# Shaping a helical minibinder against an ester cyclase

The target is an ester cyclase from a Chloroflexota bacterium: MKKPIEDNLHLNVNVLDAYLYYALHSYPMASHEGDQHMRESTWETNKVLLLQLFEQAIHRGNLAIVDEIFSNDFLDHSTPGQPAGPQGVKDYFISIRTGFPDMRVAIDDIIAEGDRVVVRTTWHGTHQGTYEGVPPTGRQAARTLIQIFRIRDGRIVEEWNEGGGLLDSVQKDSR

The starting design is a 77-residue minibinder: MISEKSLEEIKKLFKKKIKEFFDAKENGEDVTLMELAEGIREGLAKKLKELSVSIEELEESEDFKEFMEEVKEELQR

This is the structural model for those sequences.
């Protein structure tokens, strides 16, 4: 029938549940204006919002999704100087896709409580364009990132994040 | 209440997508669970429209709930 998944990686149950929940619901979540958007977000709905963000903005290059799911008052507390609202997020994703056109995000863990979602992710791609002033090296880049998002009225309003830089793995001698 | 025939068509969609996912991984392709989920989501949206079945009707089916547990077990193994 099919190969066991053990050969690749054991998957976190919370992540699997989020992916299966995402698969069951129509895209896009951020564009609905109905009851769910108006009153409250559930922890399942909030997880799906983040899955949609990574799939659409990073994997597919659909940056319009950022305008749908980020508040105009959005603030990334971990990026000093970034202007409020979705434009800074779009600029960041553009820079990622320019430097790493094949960038993929694997969700390693996703935990929701109340109006917050915490995602732990692994980012990997090939350094094929200029990124943060560094010309392409052709090397594989990887990093892990932990992000905390606060969601209000179906939109992301705040973020905190910690993790390594994409260039850390590229600028090292890959011996 | 979702018909047995409609439910079997939906299960077939899931099984096809999951098989394609594992076949791709076996062939060394770099495919992810996110890509699998999006493929299922797109296919399911089309199928539910074709069958005139709401997501709520599908989620209320005990047979479908049992099927989804089987899917989860296969993906974790």
């Amino acid at each position: 029938m099919k190969k066991p998944i053990e050969d690749n990686l054991h998957l976190n149950v919370n992540v699997l549940d989020a992916y299966l929940y995402y698969a069951l619901h129509s895209y896009p979540m951020a564009s609905h204006e109905g009851d769910q958007h108006m009153r409250e977000s559930t922890w399942e709905t909030n997880k799906v919002l983040l899955l949609q963000l990574f799939e659409q903005a990073i994997h597919r290059g659909n940056l319009a999704i950022v305008d749908e799911i980020f508040s105009n008052d959005f603030l990334d507390h971990s990026t000093p100087g970034q202007p409020a609202g979705p434009q800074g997020v779009k600029d960041y994703f553009i820079s990622i896709r320019t430097g790493f056109p094949d960038m993929r995000v694997a969700i390693d863990d996703i935990i929701a409580e109340g109006d917050r979602v915490v995602v732990r992710t692994t980012w990997h791609g090939t350094h094929q364009g200029t990124y943060e002033g560094v010309p392409p090296t052709g090397r594989q880049a990887a990093r892990t990132l932990i992000q905390i998002f606060r969601i209000r009225d179906g939109r992301i309003v705040e973020e905190w994040n910690e993790g390594g830089g994409l260039l850390d793995s590229v600028q090292k001698d890959s011996r | 209440m979702i018909s047995e025939k409609s439910l079997e068509e939906i299960k077939k969609l899931f099984k096809k997508k999951i098989k394609e996912f594992f076949d791709a991984k076996e062939n060394g392709e770099d495919v992810t669970l996110m890509e699998l989920a999006e493929g299922i989501r797109e296919g399911l949206a089309k199928k539910l429209k074709e069958l005139s079945v709401s997501i709520e009707e599908l989620e209320e089916s005990e047979d479908f709930k049992e099927f989804m547990e089987e899917v989860k077990e296969e993906l974790q193994r």

The site centres on a helix near the target's N-terminus, where L16, Y19, L20, Y22, A23 and L24 form a largely hydrophobic surface. Around it lie the target's loop residues L11, H25 and S26 and its charged D17, E55 and R60. The binder meets this surface mainly with helices 2 and 4.

All structures and outcomes here are model predictions, not experimental measurements. Each variant is made from, and compared with, the best design so far, the incumbent.

## Helix 2 and the polar rim

We begin with R41A, S54T and Q76K. R41, on helix 2, lies against target Y22, A23 and S26 and hydrogen-bonds to the S26 backbone. Q76, on helix 4, touches target L16, while loop residue S54 has no regular partner. If these mutations are made, the binder is predicted to bind far worse. The variant cannot be placed reliably on the target. Losing the arginine's contacts is a plausible cause, though its share is not isolated.

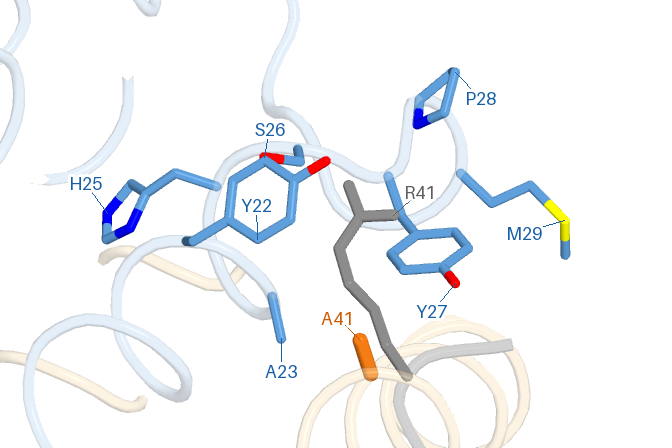
R41A near target Y22, A23, H25 and S26, with the old side chain gray, the new one orange and target residues blue. These views use one predicted model apiece and draw its polar contacts as dashes; the text counts only contacts that most of the models share.

Next come F22Q, M34E and E59A. F22, on helix 1, has no lasting target contact. M34, on helix 2, rests against target Y19 and E55, and E59, on helix 3, hydrogen-bonds to target H25. With these introduced, the computed verdict is severe impairment, and no dependable binding mode emerges. A carboxylate beside target E55 could be repelled, but the other mutations may also contribute.

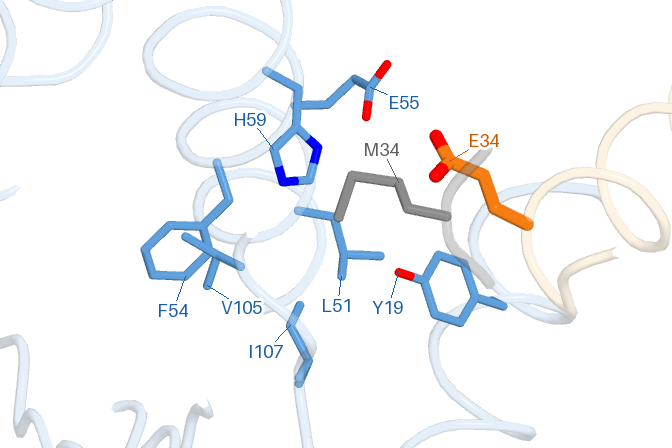
M34E with target Y19, L51, F54 and E55.

Another variant pairs E26Q, at a helix 1 position that does not engage the target, with R41L, replacing the arginine that spans target Y22, A23 and S26. Its predicted effect is to reduce binding sharply, and its placement is uncertain. Leucine offers hydrocarbon but no side-chain hydrogen bond, so the arginine's reach and polar tip may be what is missing.

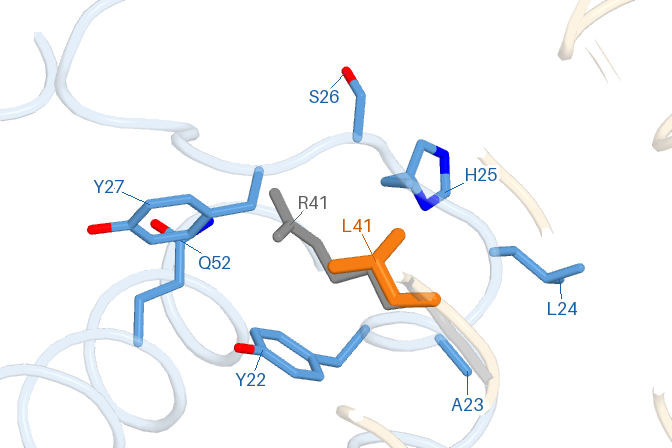
R41L near target Y22, A23 and S26, with the variant laid onto the earlier design's pose.

E35D on helix 2 and E56D on helix 3 each shorten an acidic side chain that has no consistent target partner. In the prediction, this binder outperforms the incumbent, and both mutations are carried forward. D35 forms a salt bridge with target R60, despite also approaching the like charge of target E55, while D56 only grazes target M38. The bridge may explain the gain, but neither mutation is tested alone.

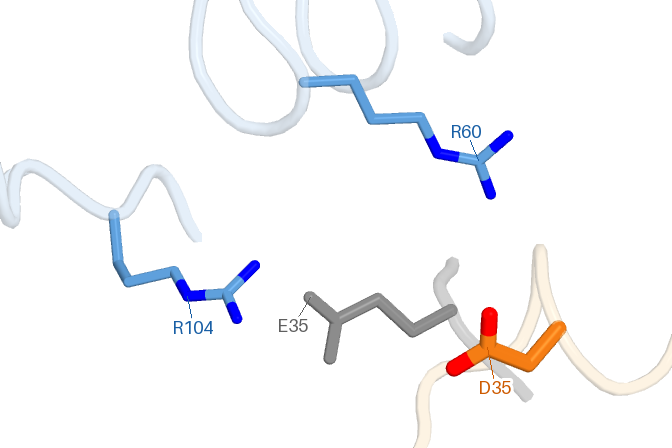
E35D with target R60 and R104.

On this background come R41A, E59Y and Q76K. Here R41 contacts target Y22, A23, S26 and Y27, hydrogen-bonding to Y22 and the S26 backbone. E59 bonds to target H25, and Q76 touches target L16. For this variant, predicted affinity declines steeply. The binder sits differently, with Y59 bonding to the backbone of target D17 and Y21, K76 reaching target V13 and N14, and A41 only skimming the surface. These new contacts apparently cannot replace the original arrangement.

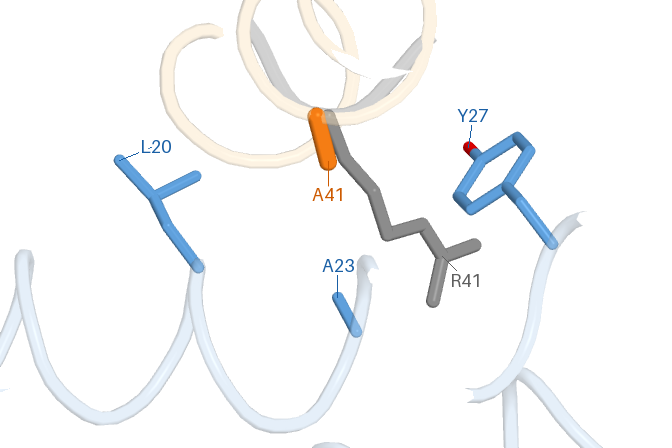
R41A near target L20, A23 and Y27, with the old binder laid onto the new pose.

## The salt bridges and helix 4

D30E, E38A and K72A all alter salt-bridging residues. Loop residue D30 pairs with target R104, E38 on helix 2 with target R60, and K72 on helix 4 with target D17. E38 also leans on target Y22, and K72 on target L20. If these mutations are made, the binder is expected to bind much worse. No reliable complex is obtained. The alanines can supply neither charge pairing nor extended packing, which probably matters more than the conservative D30E.

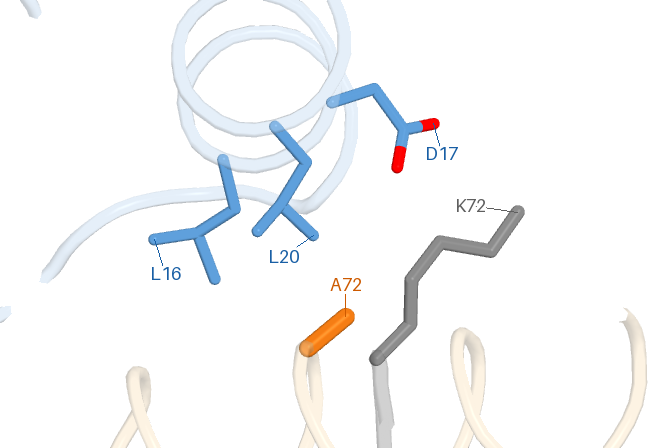
K72A with target L16, D17 and L20.

Q76W alone puts a large aromatic group where glutamine touches target L16. The predicted verdict for binding is impairment. Tryptophan keeps that contact and adds a hydrogen bond to the backbone of target L11, so the contacts do not explain the loss.

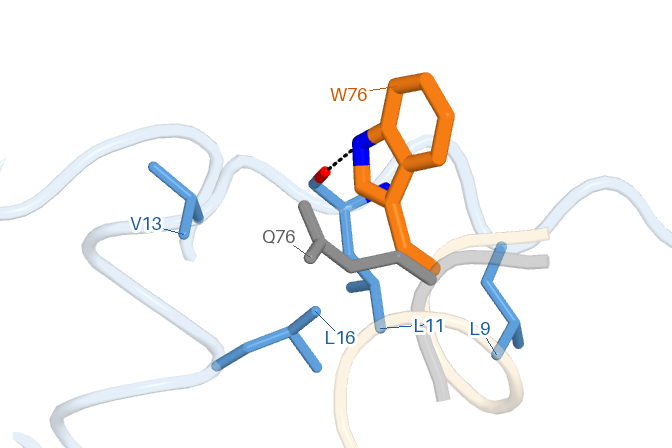
Q76W with target L9, L11, V13 and L16.

K72L and Q76I make the end of helix 4 more hydrophobic, replacing the lysine at target D17 and L20 and the glutamine at target L16. Relative to the incumbent, this greatly reduces modelled binding, leaving no well-defined placement. Leucine cannot pair with target D17, which suggests that this edge of the site needs polar partners as well as hydrocarbon.

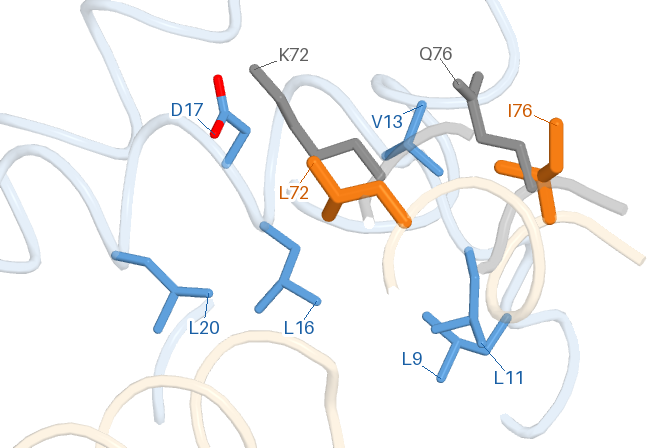
Q76I and K72L with target L11, L16, D17 and L20.

## Helix 1 and the junction of helices 2 and 3

F22L trims a helix 1 residue that makes no sustained contact with the target. As modelled, the binder outperforms the incumbent, so F22L is kept. The leucine does not engage the target either, and the bridge from D35 to target R60 disappears, so that bridge seems dispensable. The contacts do not account for the gain; altered packing within the binder is one possibility.

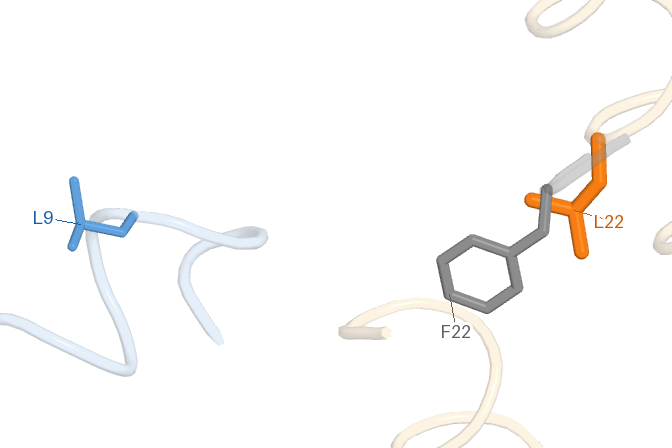
F22L with target L9.

L48Y on helix 2, S54T in the following loop and I55V on helix 3 arrive together. Of the old residues, only I55 consistently meets the target, at L24. Predicted affinity improves, and all three pass into the incumbent. Y48 hydrogen-bonds to the backbone of target L24, V55 touches both L24 and H25 of the target, and T54 stays unengaged. Fuller coverage of the end of the target helix probably helps, though the credit cannot be divided.

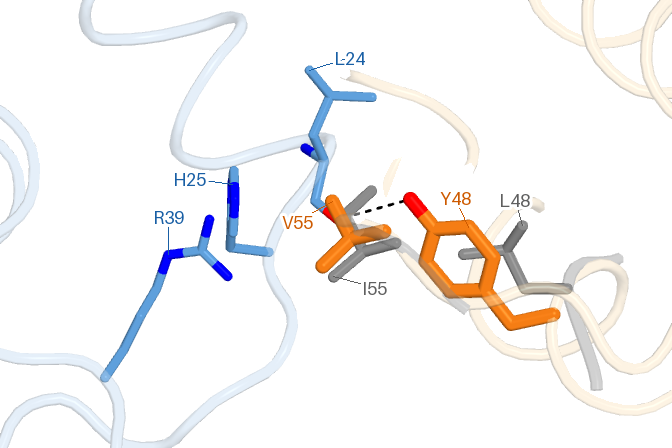
I55V and L48Y near target L24, H25 and R39, with the old binder laid onto the new pose.

## Both ends of the target helix

Q76G removes a side chain from a residue that now hydrogen-bonds to the backbone of target L11 as well as touching target L16. If it is made, the binder is predicted to bind worse. Glycine merely brushes target L9 and L16. The lost contacts are a likely reason, and glycine may also loosen the end of helix 4.

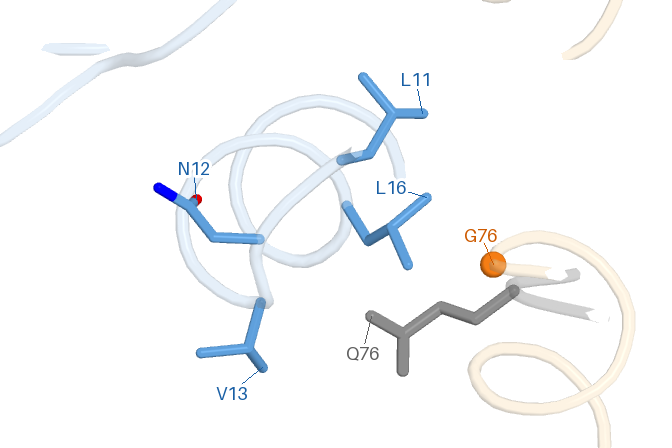
Q76G with target L11, N12, V13 and L16.

D30I comes with two charge reversals, R41E and E59K. D30 now has no regular partner. R41 bonds to the backbone of target Y22 and H25 while lying along Y22, A23 and S26, and E59 bonds to target H25. The computed verdict is impairment. E41 still touches target A23 and hydrogen-bonds to target S26, whereas K59 touches target H25 without a hydrogen bond. Glutamate cannot donate to backbone carbonyls as arginine does, which may account for part of the loss.

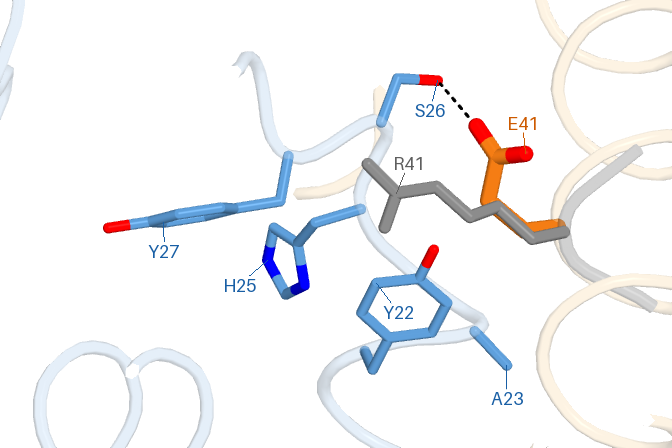
R41E with target Y22, A23, H25 and S26.

D30E and K72G change the unengaged loop aspartate and the lysine that pairs with target D17 and covers target L20. Their expected effect is to reduce binding. G72 makes only glancing contact with target L16. Elsewhere, Q76 shifts from target L16 to V13, and the backbone of binder A45 gains a hydrogen bond to target S26. The missing lysine, or a flexible glycine within the helix, seems the likelier cause.

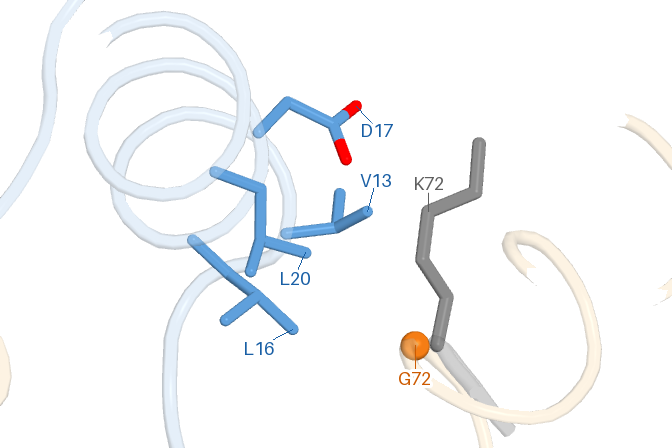
K72G with target V13, L16, D17 and L20.

E59D shortens the partner of target H25, while L75F enlarges a helix 4 residue resting on target L16. In the prediction, this binder underperforms the incumbent. D59 keeps its hydrogen bond, and F75 reaches target L11 as well as L16. However, binder L33 loses target L16, and R41 exchanges its bonds to the backbone of target Y22 and H25 for one to the Y22 side chain. The local gain may come at the cost of how helix 2 sits.

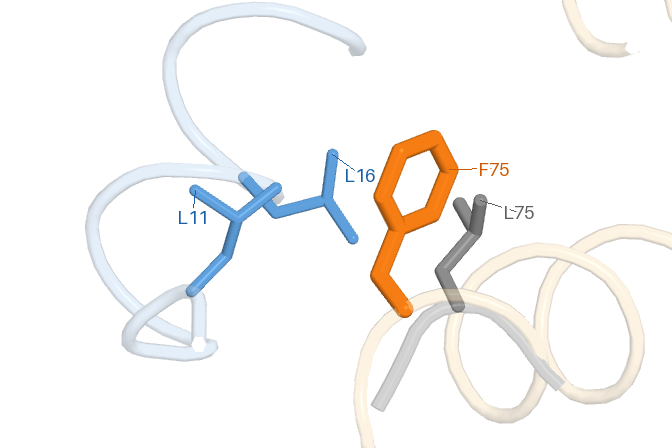
L75F with target L11 and L16.

## Along helices 2 and 4

M34L is a single, chemically conservative mutation at a methionine that now nestles among target Y19, Y22, L51 and E55. For this variant, predicted affinity declines sharply. Leucine retains the other partners but no longer reaches target L51, and an added contact between K72 and target L16 does not compensate. The spot seems to need methionine's long, flexible, unbranched shape as well as its hydrophobicity.

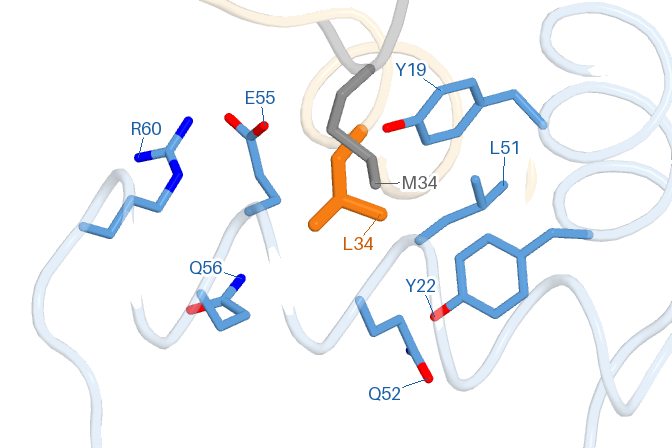
M34L with target Y19, Y22, L51 and E55.

Q76K, on its own, replaces the glutamine that touches target L16 and bonds to the target L11 backbone. If it is made, the binder is expected to bind worse. Lysine stays against L16 but lacks the backbone bond, and E59 loses its bond to target H25. Those losses may contribute, although tryptophan bonded to L11 and still fell short, so glutamine's modest size could matter too.

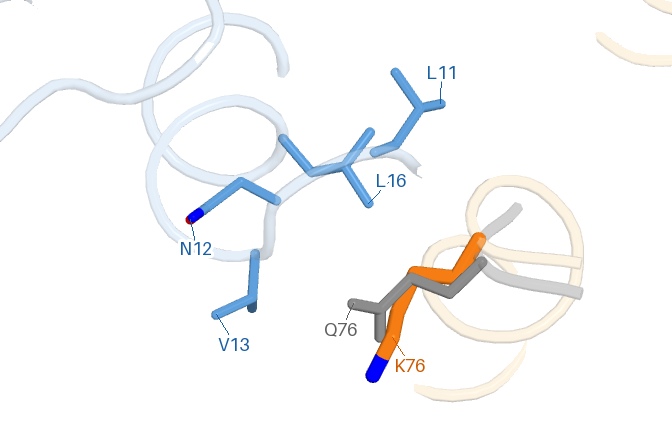
Q76K with target L11, N12, V13 and L16.

M34D, R41Y and Q76M replace the methionine reaching target L51, the arginine bonded to the backbone of target Y22 and H25, and the glutamine bonded to that of target L11. The predicted verdict is severe impairment. D34 loses target Y22 and L51 and brings its charge close to target E55. Y41 lies against target A23 and S26, and M76 against target V13 and L16, both without the backbone bonds. Given the M34L result, M34D could explain much of this, but all three give something up.

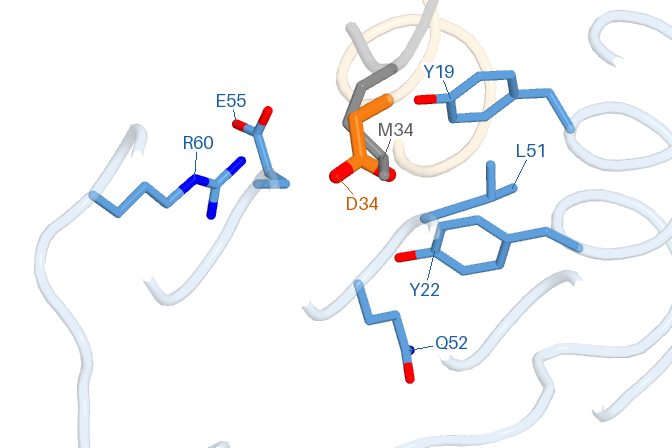
M34D with target Y19, Y22, L51 and E55.

D30S and I40A alter the unpartnered loop position and a helix 2 isoleucine that contacts target A23. The effect on modelled binding is essentially nothing, and the incumbent stays. A40 scarcely reaches target A23, suggesting that the isoleucine's contact adds little, unless the two mutations offset each other.

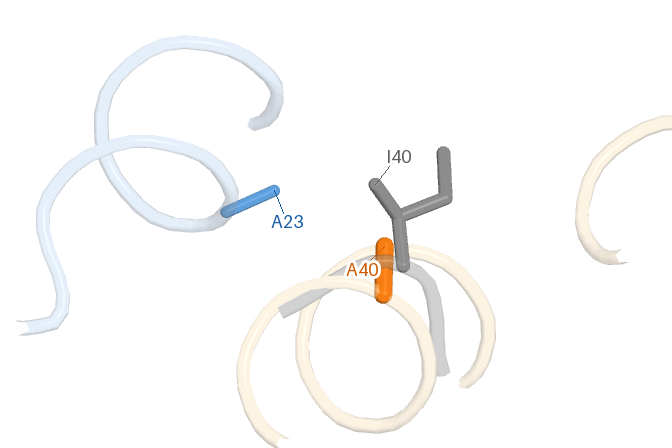
I40A with target A23.

## The whole interface

The best design overall carries F22L, E35D, L48Y, S54T, I55V and E56D: MISEKSLEEIKKLFKKKIKEFLDAKENGEDVTLMDLAEGIREGLAKKYKELSVTVDELEESEDFKEFMEEVKEELQR

It is predicted to bind far better than the starting design, and its interface is modelled with confidence.

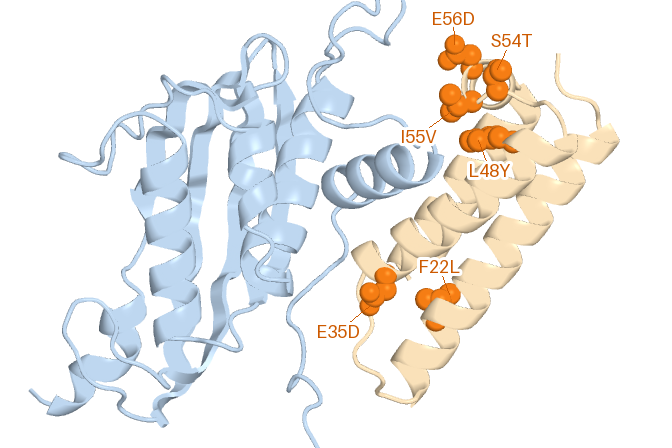
The final complex, with the target pale blue, the binder pale orange and side chains that differ from the start as orange spheres.

The predictions favor continuous hydrophobic cover along the target helix. Binder L33 and L75 meet target L16, A37 meets target Y19, M68 meets target L20, and F14, L44, V55 and F64 gather around target L24. The clearest side-chain preferences, each tested alone, are methionine at binder position 34, reaching target L51; glutamine at 76, beside target L11 and L16; and leucine over phenylalanine at 22, outside the direct interface.

Around that core, they favor long polar side chains: R41 at the backbone of target Y22 and H25, K72 at target D17, and E59 at target H25. Every variant that replaces one of these fares worse, though always with other mutations present. Y48 and V55 near target L24, like D35 and D56, are supported only as parts of combinations, while binder positions 30 and 40 appear more tolerant.

The predictions argue against shorter or acidic residues at binder position 34, against removing the basic side chains at 41 and 72, and against glycine, lysine or tryptophan at 76. Extra aromatic bulk at the end of helix 4 is also best avoided, since it adds contacts but comes with weaker predicted binding.